# Mutational analysis of a minibinder against a YfiR/HmsC family protein

The target was a YfiR/HmsC family protein from Sphingomonadales.

Target sequence: MPTLTSSAAAQRSDNTIQVLGRALSFLVPPFSGSITVAIVYEPGNQASVAEAEAMQRALRSGIRAGGVTLRPRMVASNALAQLDGARVAFVTRGINYGRVSAAAGPRSILTVSSDRRCATSGQCVMSISSGGRIQILVSRAAARAANLRFNTSFLMLVTEV

Starting binder sequence: RLRRRLRRFRRRIERLKFENNIIEMLIVLDEFMRFFKEMLRSGNASRREIIEAERIYRELMRRIREARRRQQ

Backbone model:
């Protein structure tokens, strides 16, 4: 099995951070200021935990991207009440996407995953997939369910699903 | 100065590489739209500068549409 290096995981996290910070400028109305990013993970799933830790390391105590400062909060899948106050949720692989989306939608949280299936199944607002060419996928249904609207200029960059 | 900033955006957009460049396109779009809104709000832009900004926006959107269609 191929082993991912820490620099590759760091690069994927950095890409996600840039996309998130910039995408928030295109919400109507845009997000600004200090934004809590809930990093949602499944404690019993090693891939989920590893992805969560990589994102936490990339965000450190807060990082500026676009017009916001993104600050991490680790949220275990069995403690989704801790999503309160977050505006963004990074939904790690290996977690029940449906459970997270059910908790995040009513809170108007922008959910984002590295797994394209999260957006294509309508469970995440956004997926940022890699595999050579980076794609940004946006679920119109998930965005509507979370009462999130994007500026049309941004929607031209993304694949709407 | 507005004219110099417009020239920098134009050059940056001209240099966009389409393959694996979606993040750079997003960054350029975000930065340009913020600048454009600021320029309009300031009241300091000449008519010519506003027209040039609109041309840059149209060119940026054209490049984004082409990149989305499929890398050539």
């Amino acid at each position: 099995m191929p082993t991912l290096t820490s620099s590759a995981a760091a690069q994927r996290s950095d890409n996600t951070i840039q996309v998130l910070g910039r995408a928030l400028s295109f919400l109507v109305p845009p997000f600004s200021g200090s934004i809590t990013v809930a990093i949602v993970y499944e404690p019993g799933n090693q891939a989920s935990v590893a992805e969560a830790e990589a994102m936490q390391r990339a965000l450190r105590s807060g990082i500026r991207a676009g017009g916001v400062t993104l600050r991490p909060r680790m949220v275990a899948s069995n403690a989704l009440a801790q999503l309160d106050g977050a505006r963004v949720a990074f939904v790690t692989r290996g977690i029940n996407y449906g459970r997270v989306s059910a908790a995040a939608g009513p809170r108007s949280i922008l959910t984002v995953s590295s797994d394209r299936r999260c957006a294509t199944s309508g469970q995440c607002v956004m997926s940022i997939s890699s595999g050579g060419r980076i794609q940004i996928l946006v679920s119109r249904a998930a965005a509507r369910a979370a009462n999130l609207r994007f500026n049309t200029s941004f929607l031209m960059l993304v694949t709407e699903v | 100065r507005l004219r110099r900033r417009l020239r920098r955006f134009r050059r940056r957009i001209e240099r966009l590489k389409f393959e694996n460049n979606i993040i750079e396109m997003l960054i350029v779009l975000d930065e340009f739209m913020r600048f454009f809104k600021e320029m309009l709000r300031s009241g300091n832009a000449s008519r010519r500068e506003i027209i040039e900004a609109e041309r840059i926006y149209r060119e940026l959107m054209r490049r984004i549409r082409e990149a989305r269609r499929r890398q050539q």

All structures and changes in binding described here were predicted computationally, and none was measured.

## 1. I22V/R65N

Binder Ile22, in helix 2, packed against target Ile134, Ile136 and Leu157, while Arg65, in helix 3, lay against target Met156. In the I22V/R65N variant, the predicted interaction was preserved, and the starting design remained the parent sequence. Valine kept all three partners, whereas asparagine only grazed Met156, suggesting that a long side chain at 65 was dispensable.

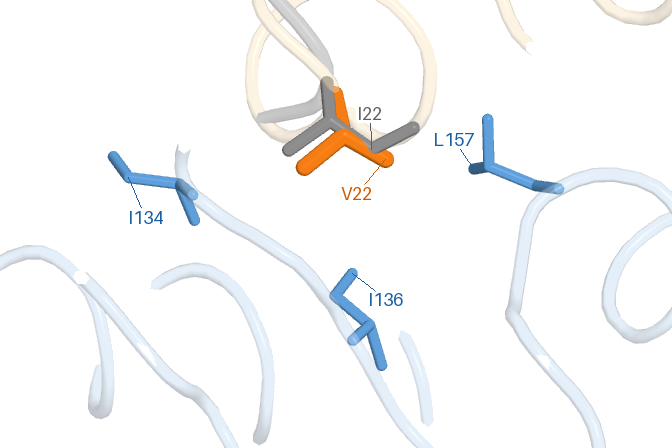
I22V beside target Ile134, Ile136 and Leu157, with the old side chain gray, the new one orange and target residues blue. The close-ups each come from a single predicted structure, whose polar contacts are dashed; the description keeps to bonds found in a majority of the models.

## 2. I22P/R68K

This step replaced Ile22 together with binder Arg68, which hydrogen-bonded to the backbone of target Met156 and Val158 and packed against Met156 and Leu157. The short version for I22P/R68K was likely better binding, and it became the parent sequence. Proline retained target Ile134 and Ile136, and lysine kept the hydrogen bonds but not the packing. Binder Ile64 also lost touch with Met156. The contacts therefore did not explain the gain.

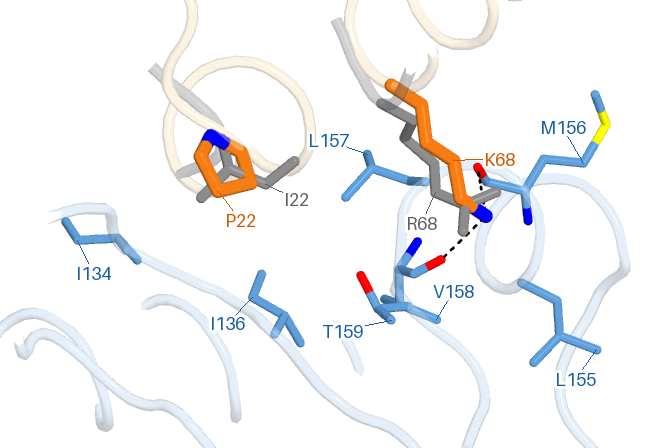
I22P/R68K with target Ile134, Ile136 and residues Leu155 to Thr159.

## 3. P22A/K68E

Binder Pro22 rested on target Ile134 and Ile136, and Lys68 bonded to the target backbone. Carrying P22A/K68E, the binder was predicted to bind far worse than the parent sequence. Alanine still touched Ile136 and formed a backbone hydrogen bond with Ile134, but glutamate barely reached Met156 and Val158. A carboxylate cannot donate hydrogen bonds to backbone carbonyls, which may account for the loss, although the smaller residue at 22 could have contributed.

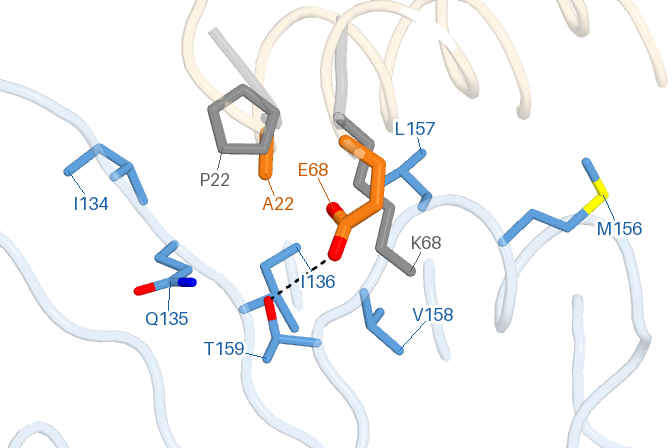
P22A/K68E with target Ile134 to Ile136 and Met156 to Thr159.

## 4. I27V/I64L

Binder Ile27, in helix 2, packed against target Arg22, and Ile64, in helix 3, against target Leu157. Judged against the parent sequence, I27V/I64L conferred greatly diminished binding in the model. Both new residues kept those partners. Binder Leu29 gained contact with Leu157, and binder Tyr57 lost its hydrogen bond to target Ser153. These modest shifts offered no clear explanation for so large a drop.

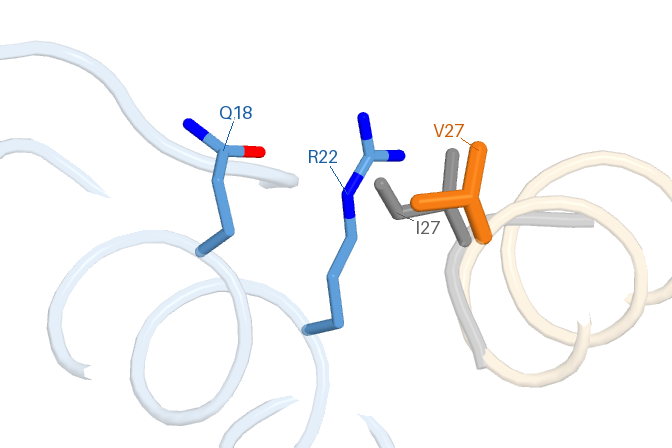
I27V near target Gln18 and Arg22.

## 5. Y57N/K68Y

Two hydrogen-bonding residues of binder helix 3 were replaced: Tyr57, which reached target Ser153, and Lys68. The predicted grip of the Y57N/K68Y variant loosened sharply. Asn57 made no lasting contact and Tyr68 only brushed target Met156 and Val158, although binder Ile64 regained Met156. Asparagine was probably too short, and tyrosine poorly shaped to replace a flexible amine.

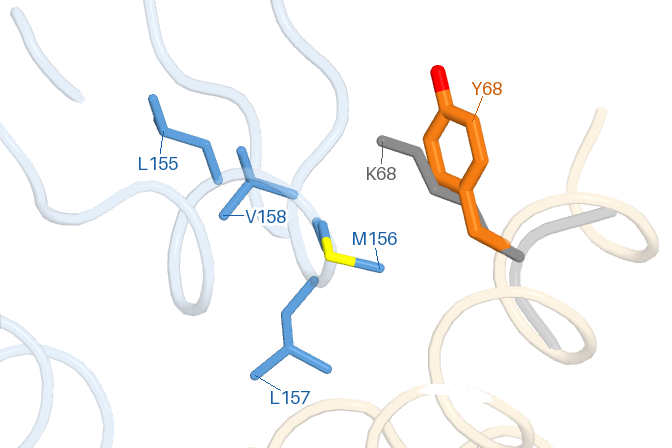
K68Y beside target Leu155 to Val158.

## 6. I27Q/L29W

In helix 2, binder Ile27 touched target Arg22, and Leu29 packed against target Phe26 and Ser153. The I27Q/L29W variant probably bound the target much worse. The model could not place it with confidence, so its contacts were unknown. A bulky indole may have crowded the site, or glutamine may have weakened the nonpolar packing.

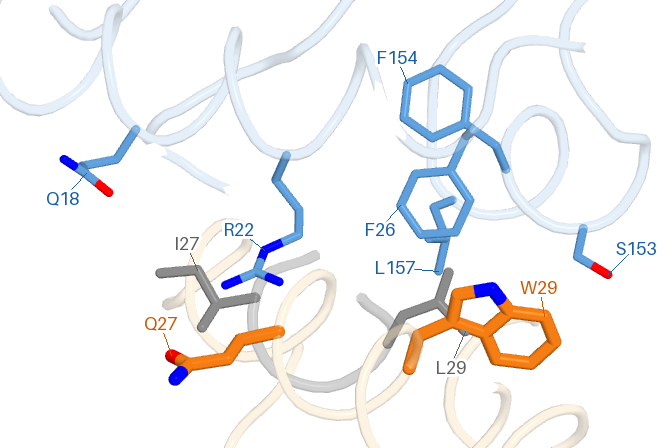
I27Q/L29W with target Gln18, Arg22, Phe26, Ser153, Phe154 and Leu157.

## 7. K68F/Q71M

Binder Lys68 held the backbone of target Met156 and Val158, while Gln71, near the end of helix 3, lay against target Arg133. In the K68F/Q71M variant, the predicted interaction was greatly weakened. Phenylalanine packed against target Leu157 and Val158, and methionine only skimmed Arg133 and Ile134. Nonpolar packing apparently did not compensate for the lost hydrogen bonds, although the two mutations were not separated.

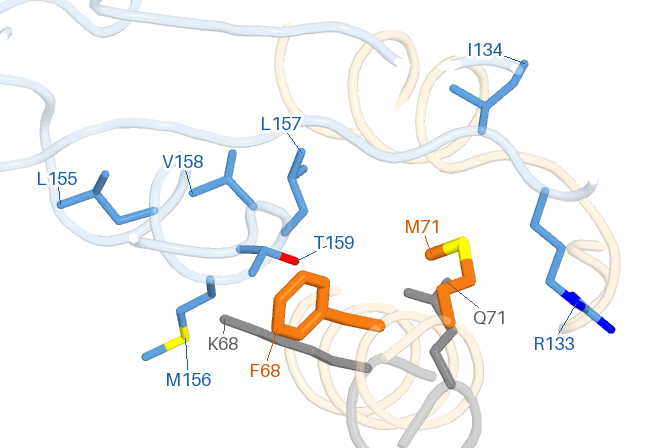
K68F/Q71M with target Arg133, Ile134 and Leu155 to Thr159.

## 8. L26F/E31Q

Binder Leu26 sat among target Val19, Arg22, Phe26, Phe154 and Leu157, and binder Glu31 formed a salt bridge with Arg22. For L26F/E31Q, the prediction in brief was much worse binding. No reliable arrangement of the complex emerged. The aromatic ring may have fitted poorly in this largely hydrophobic pocket, while glutamine removed the charge needed for the salt bridge.

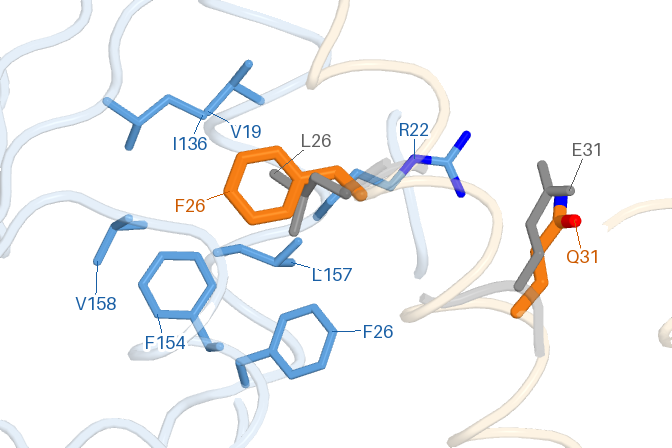
L26F/E31Q with target Val19, Arg22, Phe26, Ile136, Phe154, Leu157 and Val158.

## 9. D30W/R63E

Binder Asp30, in helix 2, touched target Arg22 and Phe26, formed a salt bridge with Arg22 and hydrogen-bonded to Ser25. Arg63, in helix 3, had no regular target partner. Carrying D30W/R63E, the binder was expected to bind better, and this variant became the parent sequence.

Tryptophan kept the packing and the Ser25 bond and extended to target Gly66, while Glu63 stayed off the interface. Binder Ile23 gained target Gln18, Met33 gained target Phe26, and Gln71 formed a backbone hydrogen bond with target Arg133. Broader packing may have outweighed the loss of the salt bridges from positions 30 and 31 and of a bond between binder Arg34 and Ser25.

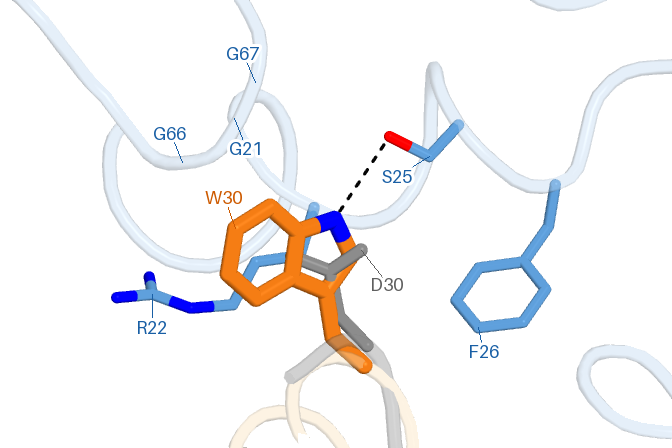
D30W with target Gly21, Arg22, Ser25, Phe26, Gly66 and Gly67.

## 10. L26Y/R70E

Binder Leu26 occupied the hydrophobic pocket, whereas Arg70, in helix 3, made no persistent target contact. Relative to the parent sequence, L26Y/R70E conferred much poorer predicted binding. The binder's position became uncertain. Tyrosine was the likelier cause, since it brought both bulk and a hydroxyl group to a nonpolar site.

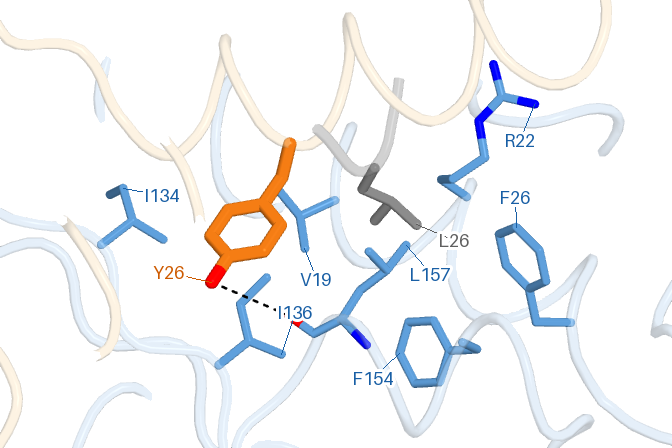
L26Y with target Val19, Arg22, Phe26, Ile134, Ile136, Phe154 and Leu157.

## 11. L26I/K68T

This step altered both the pocket residue, binder Leu26, and the backbone-binding Lys68. The modelled grip of the L26I/K68T variant slackened greatly, and no dependable complex was obtained. Isoleucine matches leucine in size but branches closer to the backbone, and threonine has little of lysine's reach. Either mismatch could have been responsible.

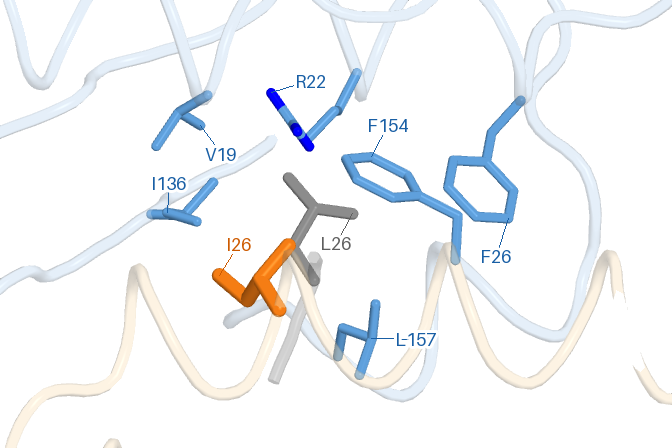
L26I with target Val19, Arg22, Phe26, Ile136, Phe154 and Leu157.

## 12. W30D/R47E

Binder Trp30 covered target Arg22, Phe26 and Gly66 and bonded to Ser25, while Arg47, in helix 3, had no steady partner on the target. The W30D/R47E variant was predicted to bind worse. Asp30 and Glu31 recovered their salt bridges with Arg22, but binder Arg34 lay near that like charge, and Glu47 made no lasting contact. Packing by binder Ile23 on target Gln18, Met33 on Phe26 and Gln71 on Arg133 disappeared. The result was consistent with a benefit from tryptophan, though an indirect effect of R47E remained possible.

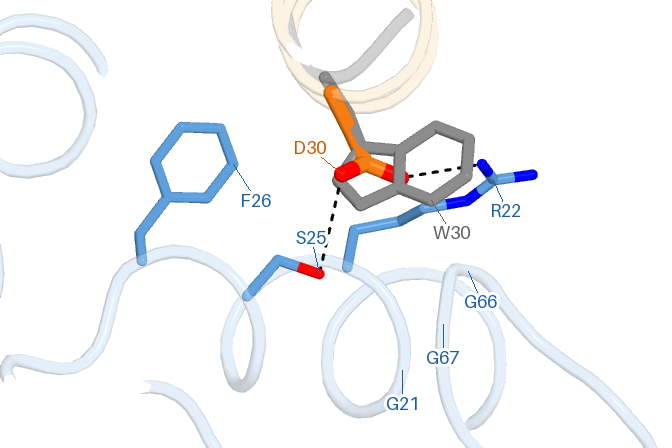
W30D with target Gly21, Arg22, Ser25, Phe26, Gly66 and Gly67.

## 13. W30D/E31D

Binder Trp30 was again replaced, now together with Glu31, which no longer had a stable target contact. In the W30D/E31D variant, the computed interaction was essentially preserved, and the parent sequence was retained. Both aspartates formed salt bridges with target Arg22, with binder Arg34 again nearby. Binder Ile23 exchanged target Gln18 for Ile136, Ile27 gained Gln18, and Met33 lost target Phe26.

The paired aspartates thus appeared to be an alternative to tryptophan. The bond from binder Tyr57 to target Ser153 also vanished, suggesting that it was not essential in itself.

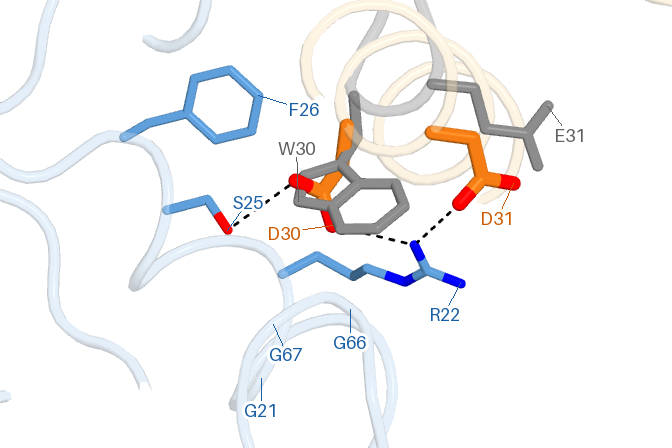
W30D/E31D with target Gly21, Arg22, Ser25, Phe26, Gly66 and Gly67.

## 14. L29N/Y57S

Binder Leu29 packed against target Phe26, Ser153 and Leu157, and Tyr57 bonded to Ser153. In short, L29N/Y57S was likely to bind far worse. The model settled on no convincing placement. Asparagine put a polar group against a mostly hydrophobic patch and serine removed an adjacent ring, which together may have stripped away too much packing.

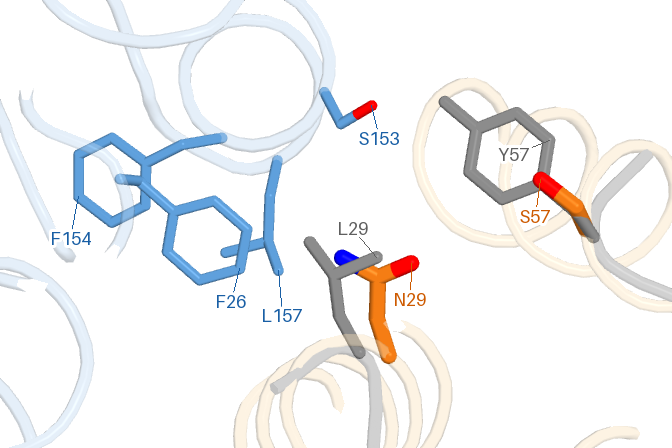
L29N/Y57S laid onto the parent's pose, with target Phe26, Ser153, Phe154 and Leu157.

## 15. P22I/L26Q

Binder Pro22, against target Ile134 and Ile136, was returned to isoleucine, and Leu26 in the neighbouring pocket became glutamine. Carrying P22I/L26Q, the binder was predicted to bind much worse than the parent sequence, and its pose could not be established. Because the starting design had accommodated Ile22, the cost of burying a polar amide at 26 was the more plausible explanation.

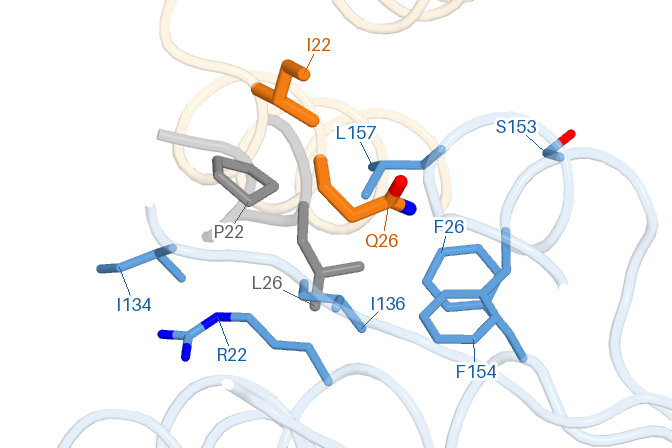
P22I/L26Q laid onto the parent's pose, with target Arg22, Phe26, Ile134, Ile136, Ser153, Phe154 and Leu157.

## 16. L29I/Y57T

Binder Leu29 and Tyr57, which both met target Ser153, were exchanged for β-branched residues. Judged against the parent sequence, L29I/Y57T conferred sharply reduced binding in the prediction. Ile29 kept only target Leu157, and Thr57 had no sustained contact. Binder Met61 lost Ser153, and Gln71 lost target Arg133. New contacts from binder Trp30, Ile64 and Lys68 to target Gly67, Met156 and the Leu155 backbone, respectively, apparently did not offset the thinner packing around target Phe26 and Ser153.

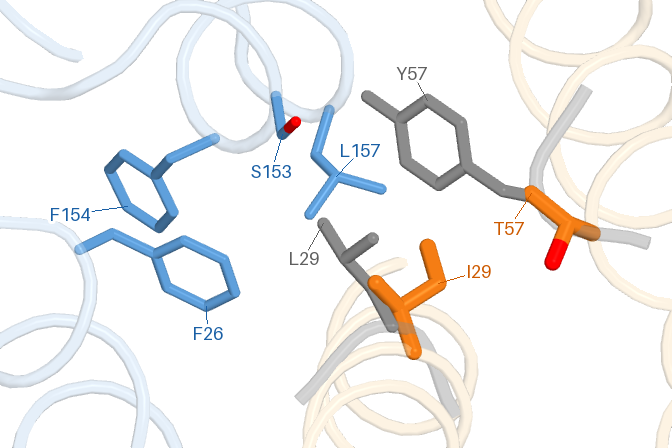
L29I/Y57T with target Phe26, Ser153, Phe154 and Leu157.

## The final design and the preferences of the target

The best design came from step 9 and carried I22P/D30W/R63E/R68K. It had a confidently modelled interface and was predicted to bind better than the starting design.

Final binder sequence: RLRRRLRRFRRRIERLKFENNPIEMLIVLWEFMRFFKEMLRSGNASRREIIEAERIYRELMREIREAKRRQQ

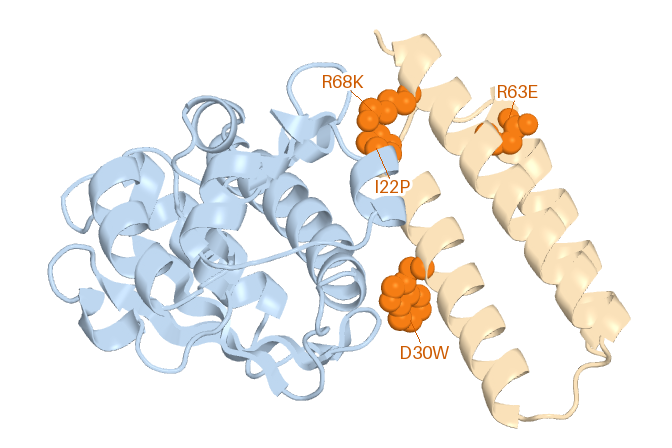
The final complex, with the target pale blue, the binder pale orange and side chains that differ from the start shown as orange spheres.

Because mutations were always paired, the preferences of individual positions were inferred. The predictions favored a hydrophobic face on binder helix 2, centred on Leu26 in the pocket formed by target Val19, Arg22, Phe26, Phe154 and Leu157. Every variant with an aromatic, β-branched or polar residue at 26 lost its confident pose. Leucine was likewise favored at 29, and position 22 accepted proline, isoleucine or valine against target Ile134 and Ile136. Beside target Arg22, either Trp30 or the Asp30/Asp31 pair served.

On helix 3, the predictions favored a long, positively charged hydrogen-bond donor at 68, lysine or arginine, directed at the backbone of target Met156 and Val158. They also supported keeping Tyr57 near target Ser153 and, less certainly, Ile64 and helix 2's Ile27, whereas position 65 tolerated asparagine. The changes they argued against were replacing either central leucine, shrinking Tyr57, and placing an acidic, aromatic or short side chain at 68.